# An antibody Fv against a DUF2635 domain-containing protein

The starting design was an antibody Fv that sat across a helix and the neighbouring loops of its target, a DUF2635 domain-containing protein from Enterobacteriaceae. All structures and binding effects described here were predicted; none were measured.

Target sequence: MIKHITPARPDLRVRKQNGDLLAAGGEPLQVNAWWYRREAQGDVIMTEVKKGTASTDSGTQKRTGGEK

Starting design: VH: QVQLVQSGAEVKKPGASVKVSCKASGYTFTSYAINWMRQAPGQGLEWMGWILPKYGVPTYADKFQGRVTFTLDTSISTAYMELSRLRSDDTAVYYCARDVLGRRPSFFDKWGQGTLVTVSS VL: DVVMTQSPLSLPVTLGQPASISCRSSQSLVDDDGINRLHWYLQKPGQSPQLLIYLGSNRYWGVPDRFSGSGSGTDFTLKISRVEAEDVGVYYCMQNLDDHFTFGQGTKLEIK

The predicted pose of the binder on its target:
């Protein structure tokens, strides 16, 4: 199951399990025990992966392949 | 009053399985993780893994991967640890403890009373 | 895995005297926020472990102020300013830098 995983606050530095920083704007990632624990700790927010809905963002960006 | 009450002592033969229960009261069960530790006679503490009651997701220490299973019954605020293919060196007191979550914590502030599991041939 | 090494493993102390227990980790326990992910527990004879110090130096609720934690990175110390009879037991340090927890071997404190 893939969700968009974002730091809970703009200034929060959150690590992925491999040690890389989670992107400040979030990224689509496979949910697992690591991310469930970060959510329970209040470090991340998990949302459904969006596909270019007209009502969501001030900016529209095209994505090649566009399914996730 | 926060309490973790564990099931009673068990005597098992090698090759059997044991299932220890840990009933939580006095707090919101799904707001904390549950960790399992064991302590062989005269030995130190050993971490076995944790489970998140909110999601039902476990993590196991490498040493126990494939032999231990953590389960839950959230309707009665109870966690279970099952250890299979028991050996004599699995004789230990098994503890559950709640894991204070939050950005900074992740320490065990409340522990169960312990469950002695004796594995004898 | 992070290896936690305690010293001494056995600590006989005269009642009323200070005691000091060392805990060393195989790698730094400082997280990205500068917080030391190191905790101290006491297991009194016949009892479950109880939390004393969390995140390096914070006393848990109800812990007497004669207990203090210090250190940073890889080297940590638990101090008891004046040992009382009720302090007898085994002291453990524990790290949680990642989702995997590791205990030191324990230090048995006894009144001499």
């Amino acid at each position: 199951m893939i969700k968009h995983i974002t730091p809970a606050r703009p200034d929060l530095r959150v690590r992925k399990q491999n040690g890389d920083l989670l992107a400040a704007g979030g990224e689509p990632l496979q949910v697992n025990a690591w991310w469930y624990r970060r959510e329970a700790q209040g470090d991340v927010i998990m949302t459904e992966v969006k596909k270019g809905t007209a009502s969501t963002d001030s900016g529209t960006q095209k994505r090649t392949g566009g399914e996730k | 009053q926060v309490q973790l009450v564990q099931s009673g002592a068990e005597v098992k033969k090698p090759g059997a399985s044991v299932k220890v229960s840990c009933k939580a009261s006095g707090y919101t069960f799904t707001s904390y993780a549950i960790n399992w530790m064991r302590q062989a006679p005269g030995q130190g503490l050993e971490w076995m893994g944790w489970i998140l009651p909110k999601y039902g997701v476990p993590t196991y220490a490498d040493k126990f991967q494939g032999r231990v299973t953590f389960t839950l019954d959230t309707s009665i605020s109870t966690a279970y640890m099952e250890l299979s293919r028991l050996r004599s060196d699995d004789t230990a007191v098994y503890y559950c403890a709640r894991d204070v979550l939050g950005r900074r914590p992740s320490f065990f502030d409340k522990w169960g009373q312990g469950t002695l599991v004796t594995v004898s041939s | 895995d992070v290896v936690m090494t305690q010293s001494p493993l056995s600590l006989p102390v005269t009642l009323g005297q200070p005691a000091s227990i060392s805990c060393r980790s195989s790698q730094s326990l400082v997280d990205d926020d500068g917080i030391n992910r190191l905790h101290w527990y006491l297991q009194k004879p016949g009892q479950s472990p109880q939390l004393l110090i969390y995140l390096g130096s914070n006393r848990y609720w109800g812990v007497p102020d004669r207990f203090s934690g210090s250190g940073s990175g890889t080297d940590f110390t638990l101090k008891i300013s004046r040992v009382e009879a009720e302090d007898v037991g085994v002291y453990y340090c524990m790290q949680n830098l990642d989702d995997h927890f590791t205990f030191g071997q324990g230090t048995k404190l006894e009144i001499k």

Residues are numbered sequentially along each chain. Antibody residues are marked VH or VL, and unmarked residues belong to the target.

CDR-H2 lay along the helix, with VH Trp50 against Ala33 and Arg37, VH Leu52 against Tyr36 and Arg37, and VH Val57 against Ala33 and Tyr36. VH Tyr55 rested on Tyr36 and hydrogen-bonded to Glu39.

In CDR-H3, VH Asp99 formed a salt bridge with Arg37, and VH Ser106 hydrogen-bonded to Arg37 and Gln41. VH Arg103 touched Leu12, shared a main-chain hydrogen bond with Gln41 and lay near the like-charged Arg9. VL Asp32 paired with Arg15, while VL Asp99 leaned on Trp34 and formed salt bridges with Arg37 and Arg38.

## CDR-H3 beside Arg37 and Gln41

The VH p.Gly102Arg candidate was predicted to engage the target more strongly than the starting design. The arginine only grazed Gln41, as the glycine had, but neighbouring VH Leu101 now settled against Arg37. The benefit may have been indirect, since replacing glycine restricts the shapes a loop can adopt. This candidate became the incumbent, the best design so far and the basis for further edits.

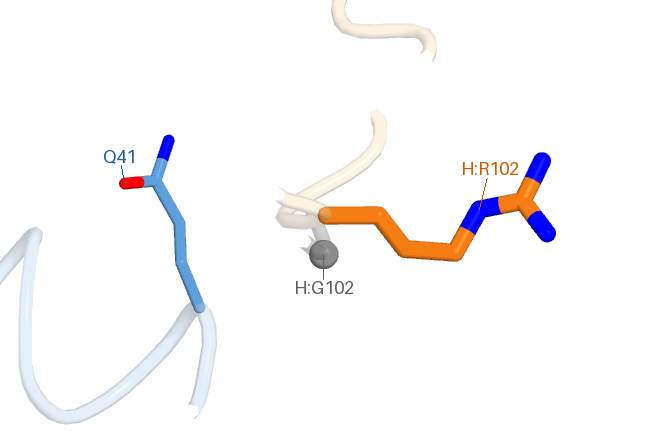
VH p.Gly102Arg beside Gln41, with the old residue in gray, the new side chain in orange and the target in blue. Dashes in these pictures mark polar contacts in a single prediction; only those that persist from model to model count as bonds in the text.

With VH p.Leu101Tyr introduced, the predicted verdict was impaired binding. Tyrosine kept the leucine's contact with Arg37, reached Ala40 and added a backbone-mediated hydrogen bond with Gln41. Elsewhere, however, the incumbent's salt bridge from VH Arg103 to Asp43 disappeared, as did the packing of VL Asp32 on Arg13 and VL Asp99 on Trp34. Those losses apparently outweighed the local gains, and leucine stayed.

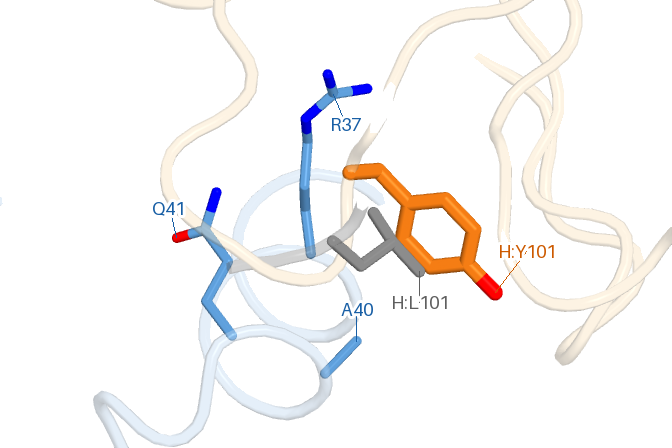
VH p.Leu101Tyr with target residues Arg37, Ala40 and Gln41.

## The loops around the target helix

Binding was modelled for VH p.Leu52Asn, which hurt it severely. Leucine had lain against Tyr36 and Arg37, whereas the asparagine candidate could not be placed reliably. An aromatic ring and the hydrocarbon stem of an arginine offer a nonpolar surface, which a short amide probably suited poorly.

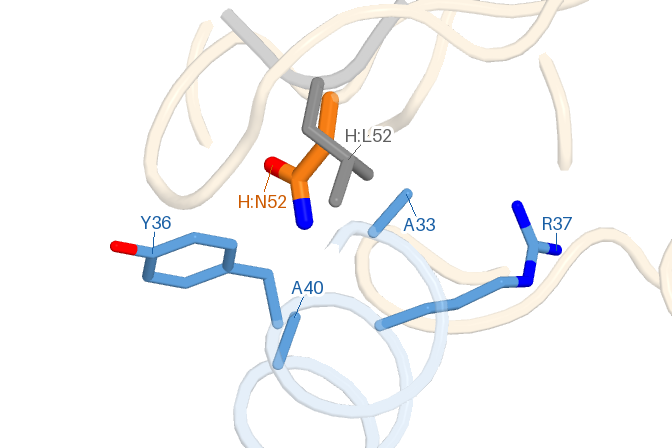
VH p.Leu52Asn laid onto the earlier design's pose, with Ala33, Tyr36, Arg37 and Ala40.

Per the model, binding after VH p.Leu101Trp fell far below that of the incumbent. The leucine's contact with Arg37 gave way to an uncertain binding arrangement. As with tyrosine, a large rigid ring may have been hard to accommodate here.

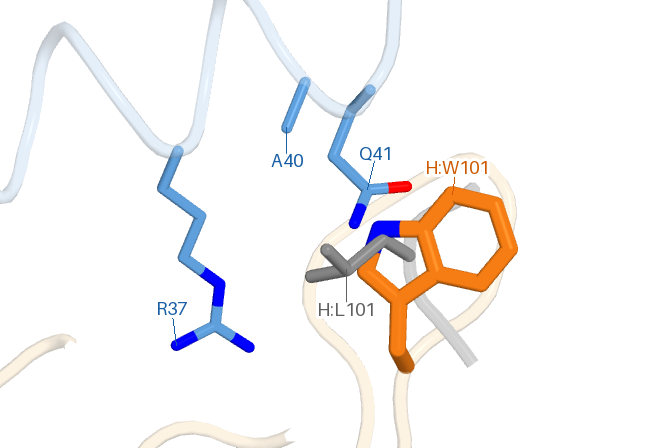
VH p.Leu101Trp near Arg37, Ala40 and Gln41 of the target.

The VH p.Trp50Phe candidate's predicted engagement remained about steady. Phenylalanine preserved the contact with Arg37 but not that with Ala33, and VH Arg103 lost its salt bridge to Asp43. A smaller aromatic ring thus seemed sufficient, but it offered no clear advantage and tryptophan was retained.

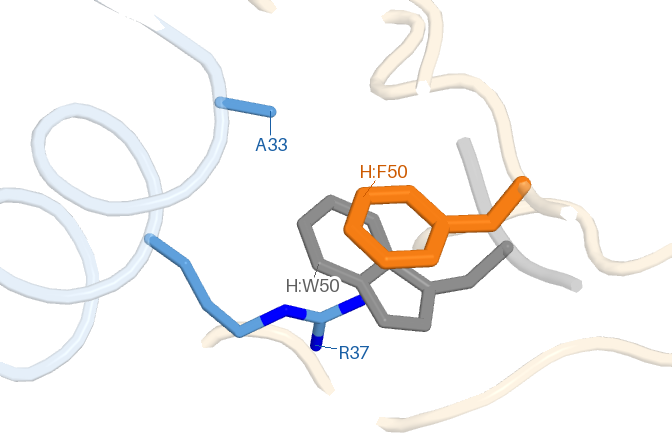
VH p.Trp50Phe with target residues Ala33 and Arg37.

For VH p.Leu52Tyr, the computed verdict was a large impairment. No dependable pose replaced the one in which leucine met Tyr36 and Arg37. A side chain larger than leucine had now fared as poorly as a polar one, suggesting a need for close shape matching.

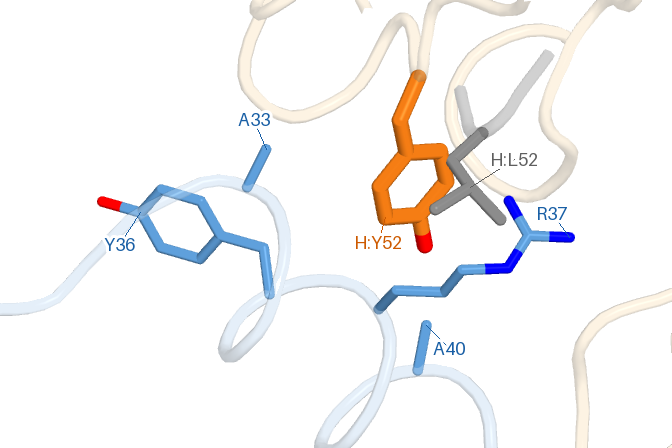
VH p.Leu52Tyr alongside Ala33, Tyr36, Arg37 and Ala40.

Evaluation of VL p.Phe101Tyr showed a heavy cost to predicted binding. This CDR-L3 phenylalanine had only brushed Arg37, yet adding a hydroxyl left the complex without a trustworthy pose. So faint a contact did not explain the loss, although the hydroxyl might have disturbed packing within the Fv.

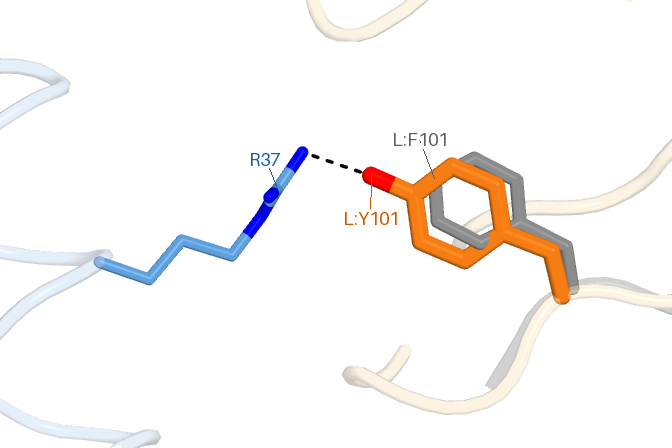
VL p.Phe101Tyr beside the target's Arg37.

Relative to the incumbent, modelled binding after VH p.Leu52Phe moved sharply downward. Where leucine had fitted against Tyr36 and Arg37, phenylalanine yielded no credible placement. Since this ring lacked tyrosine's hydroxyl, bulk or flatness was the likelier problem for both. Hydrophobicity alone appeared insufficient.

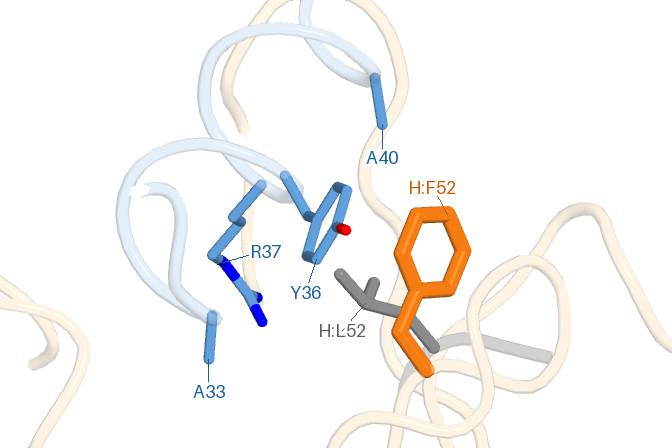
VH p.Leu52Phe with Ala33, Tyr36, Arg37 and Ala40 of the target.

The VH p.Leu101Phe candidate's engagement was predicted to fade greatly. Its pose was too uncertain to show what replaced the leucine's contact with Arg37. Tyrosine, tryptophan and phenylalanine had all fallen short here, pointing to a preference for an aliphatic side chain.

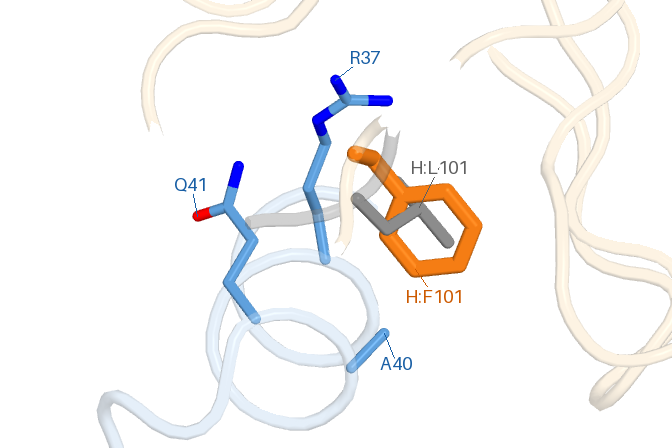
VH p.Leu101Phe alongside Arg37, Ala40 and Gln41.

When VH p.Leu101Ser was introduced, the prediction was again severe impairment, and no reliable pose emerged. Small, polar serine presumably could not cover Arg37 as leucine had. Avoiding bulk was evidently not enough, and the incumbent stood.

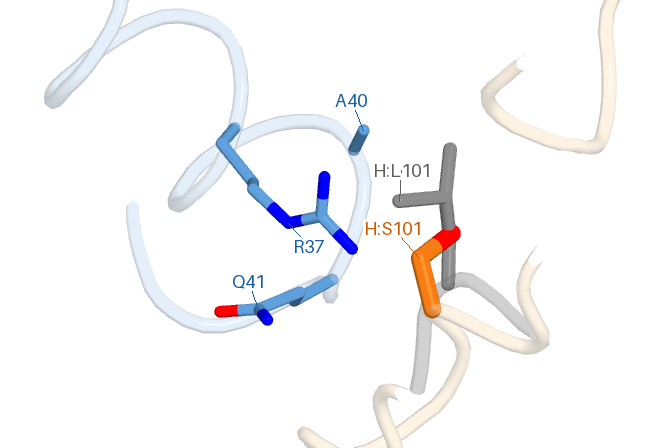
VH p.Leu101Ser with target residues Arg37, Ala40 and Gln41.

Binding was computed for VH p.Tyr55Asn, which weakened it greatly. Tyrosine had combined packing on Tyr36 with a hydrogen bond to Glu39, while the new candidate's contacts could not be assigned with confidence. Asparagine can form hydrogen bonds, but probably lacked the reach and surface to do both jobs.

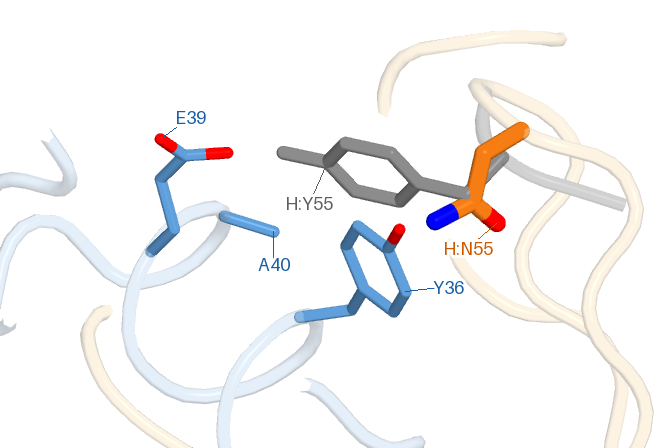
VH p.Tyr55Asn laid onto the earlier design's pose, with Tyr36, Glu39 and Ala40.

In the model, binding after VH p.Asp99Trp dropped steeply from the incumbent's level. The edit removed a carboxylate that had paired with Arg37, and no convincing complex resulted. Lost charge complementarity and added bulk were both plausible causes, which this edit could not separate.

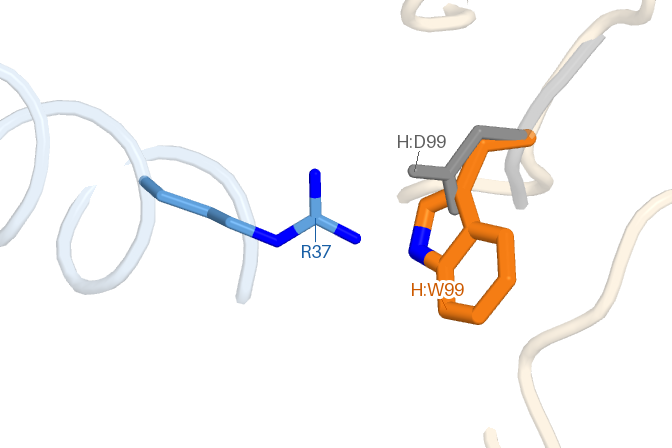
VH p.Asp99Trp laid onto the earlier design's pose, beside Arg37.

The VH p.Pro58Ala candidate's engagement was predicted to intensify. Proline and alanine alike made only glancing contact with Ala33, so the contacts did not account for the gain. Releasing proline's backbone constraint may have let CDR-H2 sit more comfortably. This candidate became the incumbent, carrying VH p.Gly102Arg with it.

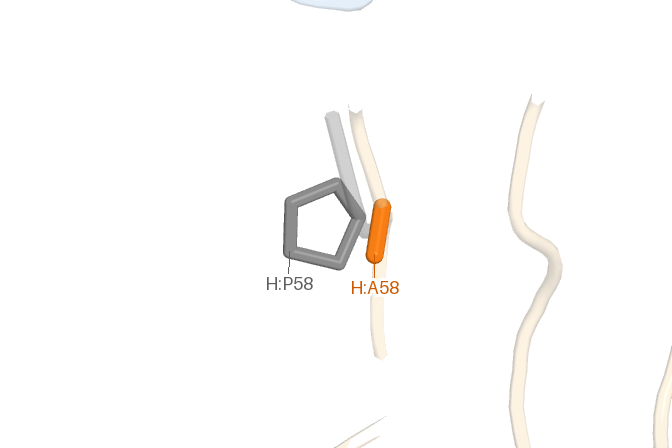
VH p.Pro58Ala, with no target residue close enough to be drawn.

## The target's loops and the adjoining helix

With VH p.Arg103Leu in place, the predicted verdict was essentially no change. In the incumbent, the arginine had touched Leu12, hydrogen-bonded to the backbone of Arg13 and packed against Asp43 in a salt bridge. Leucine merely skimmed Gln41, and VL Asp32 lost its packing on Arg15. However, VH Arg104 took over the packing and salt bridge with Asp43, which may have compensated. The edit was not kept.

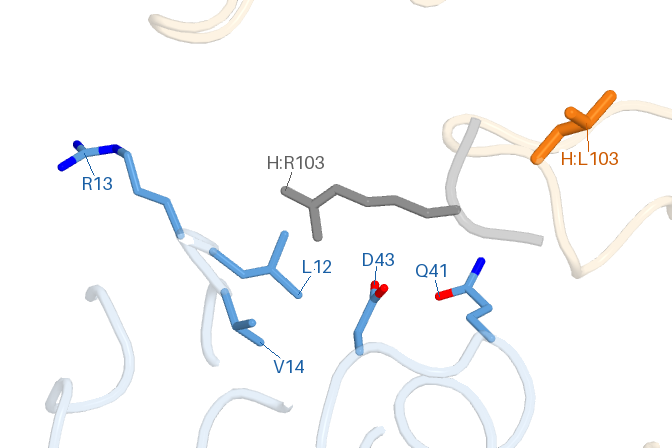
VH p.Arg103Leu with Leu12, Arg13, Val14, Gln41 and Asp43 of the target.

Binding was evaluated for VH p.Tyr55Thr, which was predicted to hurt it badly. Threonine still met Tyr36 but made no hydrogen bond to Glu39. VH Arg103 also lost its bond to the Arg13 backbone and its packing on Asp43, and came near the positive charge of Arg9. Together with the asparagine result, this suggested that the site needed tyrosine's long ring and distal hydroxyl.

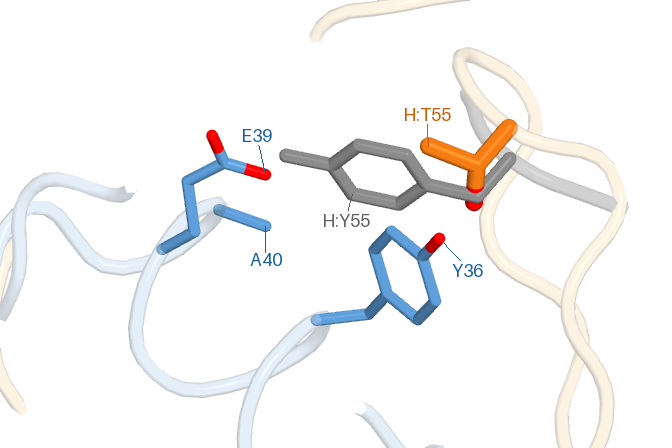
VH p.Tyr55Thr alongside Tyr36, Glu39 and Ala40.

Per the model, binding after VL p.Asp32Val rose above that of the incumbent. The aspartate had formed salt bridges with Arg13 and Arg15 and rested against the latter. In a shifted pose, valine nestled among Arg13, Val14, Arg15 and Leu21, with a backbone-mediated hydrogen bond to Arg13.

CDR-H3 rearranged too. VH Arg104 replaced VH Arg103 in bonding to the Arg13 backbone and lying against Asp43, and it also met Gln41, while VH Arg103 left Leu12. Despite its arginines, this target loop apparently offered a nonpolar patch worth more than the salt bridges, though the shift may also have contributed. The candidate became the incumbent.

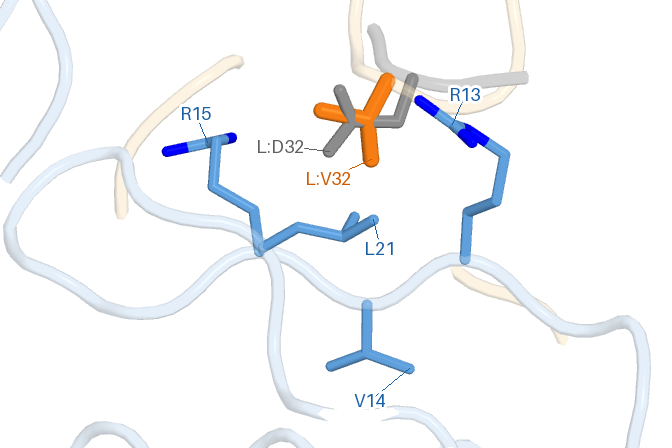
VL p.Asp32Val with Arg13, Val14, Arg15 and Leu21, the old binder laid onto the new pose.

The VH p.Leu52Arg candidate's expected engagement weakened drastically. Leucine's fit against Tyr36 and Arg37 was exchanged for a pose too doubtful to interpret. Repulsion from Arg37 was possible, but the neutral replacements had also fared badly, so loss of leucine's compact nonpolar shape was the simpler explanation.

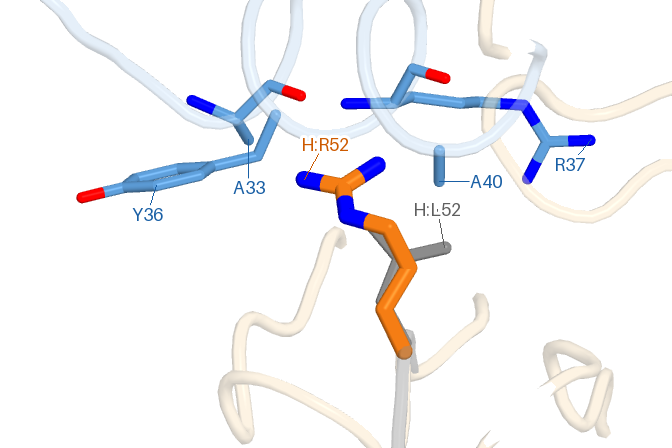
VH p.Leu52Arg laid onto the earlier design's pose, with Ala33, Tyr36, Arg37 and Ala40.

For VL p.Gln27Thr, the computed verdict was little or no change in binding. Neither side chain at this CDR-L1 position held a persistent contact with the target, which was consistent with that indifference. Glutamine was retained.

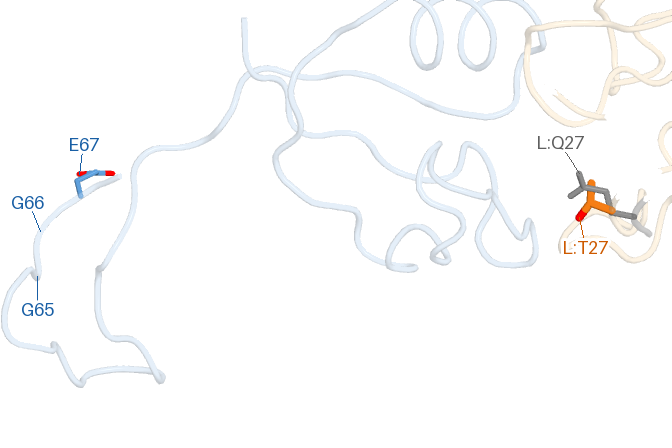
VL p.Gln27Thr with target residues Gly65, Gly66 and Glu67.

## The interface as a whole

The best design of the series combined VH p.Pro58Ala, VH p.Gly102Arg and VL p.Asp32Val. Its predicted binding was far better than that of the starting design, and its interface was modelled with confidence.

Final design: VH: QVQLVQSGAEVKKPGASVKVSCKASGYTFTSYAINWMRQAPGQGLEWMGWILPKYGVATYADKFQGRVTFTLDTSISTAYMELSRLRSDDTAVYYCARDVLRRRPSFFDKWGQGTLVTVSS VL: DVVMTQSPLSLPVTLGQPASISCRSSQSLVDVDGINRLHWYLQKPGQSPQLLIYLGSNRYWGVPDRFSGSGSGTDFTLKISRVEAEDVGVYYCMQNLDDHFTFGQGTKLEIK

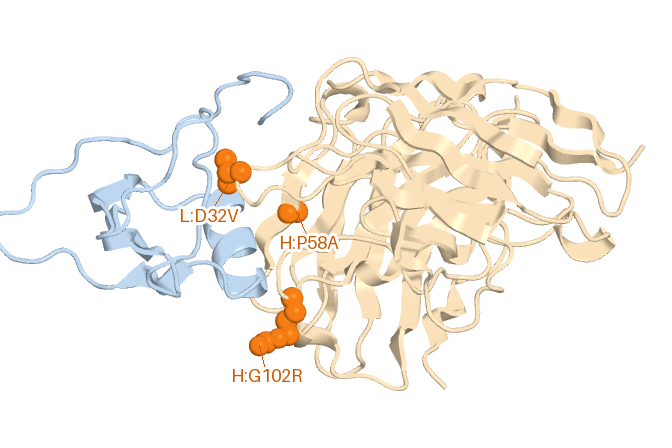
The whole final complex, with the target in pale blue, the binder in pale orange and the side chains that differ from the start as orange spheres.

The predictions favored a binder that surrounded Arg37 with both charge and nonpolar surface. VH Asp99 and VL Asp99 supplied carboxylates, VH Ser106 a hydrogen bond, and VH Trp50, VH Leu52 and VH Leu101 the packing. Leucine was preferred to every alternative tried at VH 52 and VH 101, whereas VH 50 accepted phenylalanine. At VH 55, tyrosine spanned Tyr36, Glu39 and Ala40.

On the target's loops, the predictions favored a small hydrophobic side chain at VL 32, against Val14 and Leu21. Polar partners remained close by: VL Asp31 paired with Arg15, VL Leu97 made a backbone-mediated hydrogen bond to it, and VH Arg104 paired with Asp43. Alanine at VH 58 and arginine at VH 102 were preferred despite scant direct contact.

The changes to avoid, by these predictions, were aromatic or polar replacements for VH Leu52 and VH Leu101, short side chains at VH 55, tryptophan in place of VH Asp99, and a hydroxyl added to VL Phe101.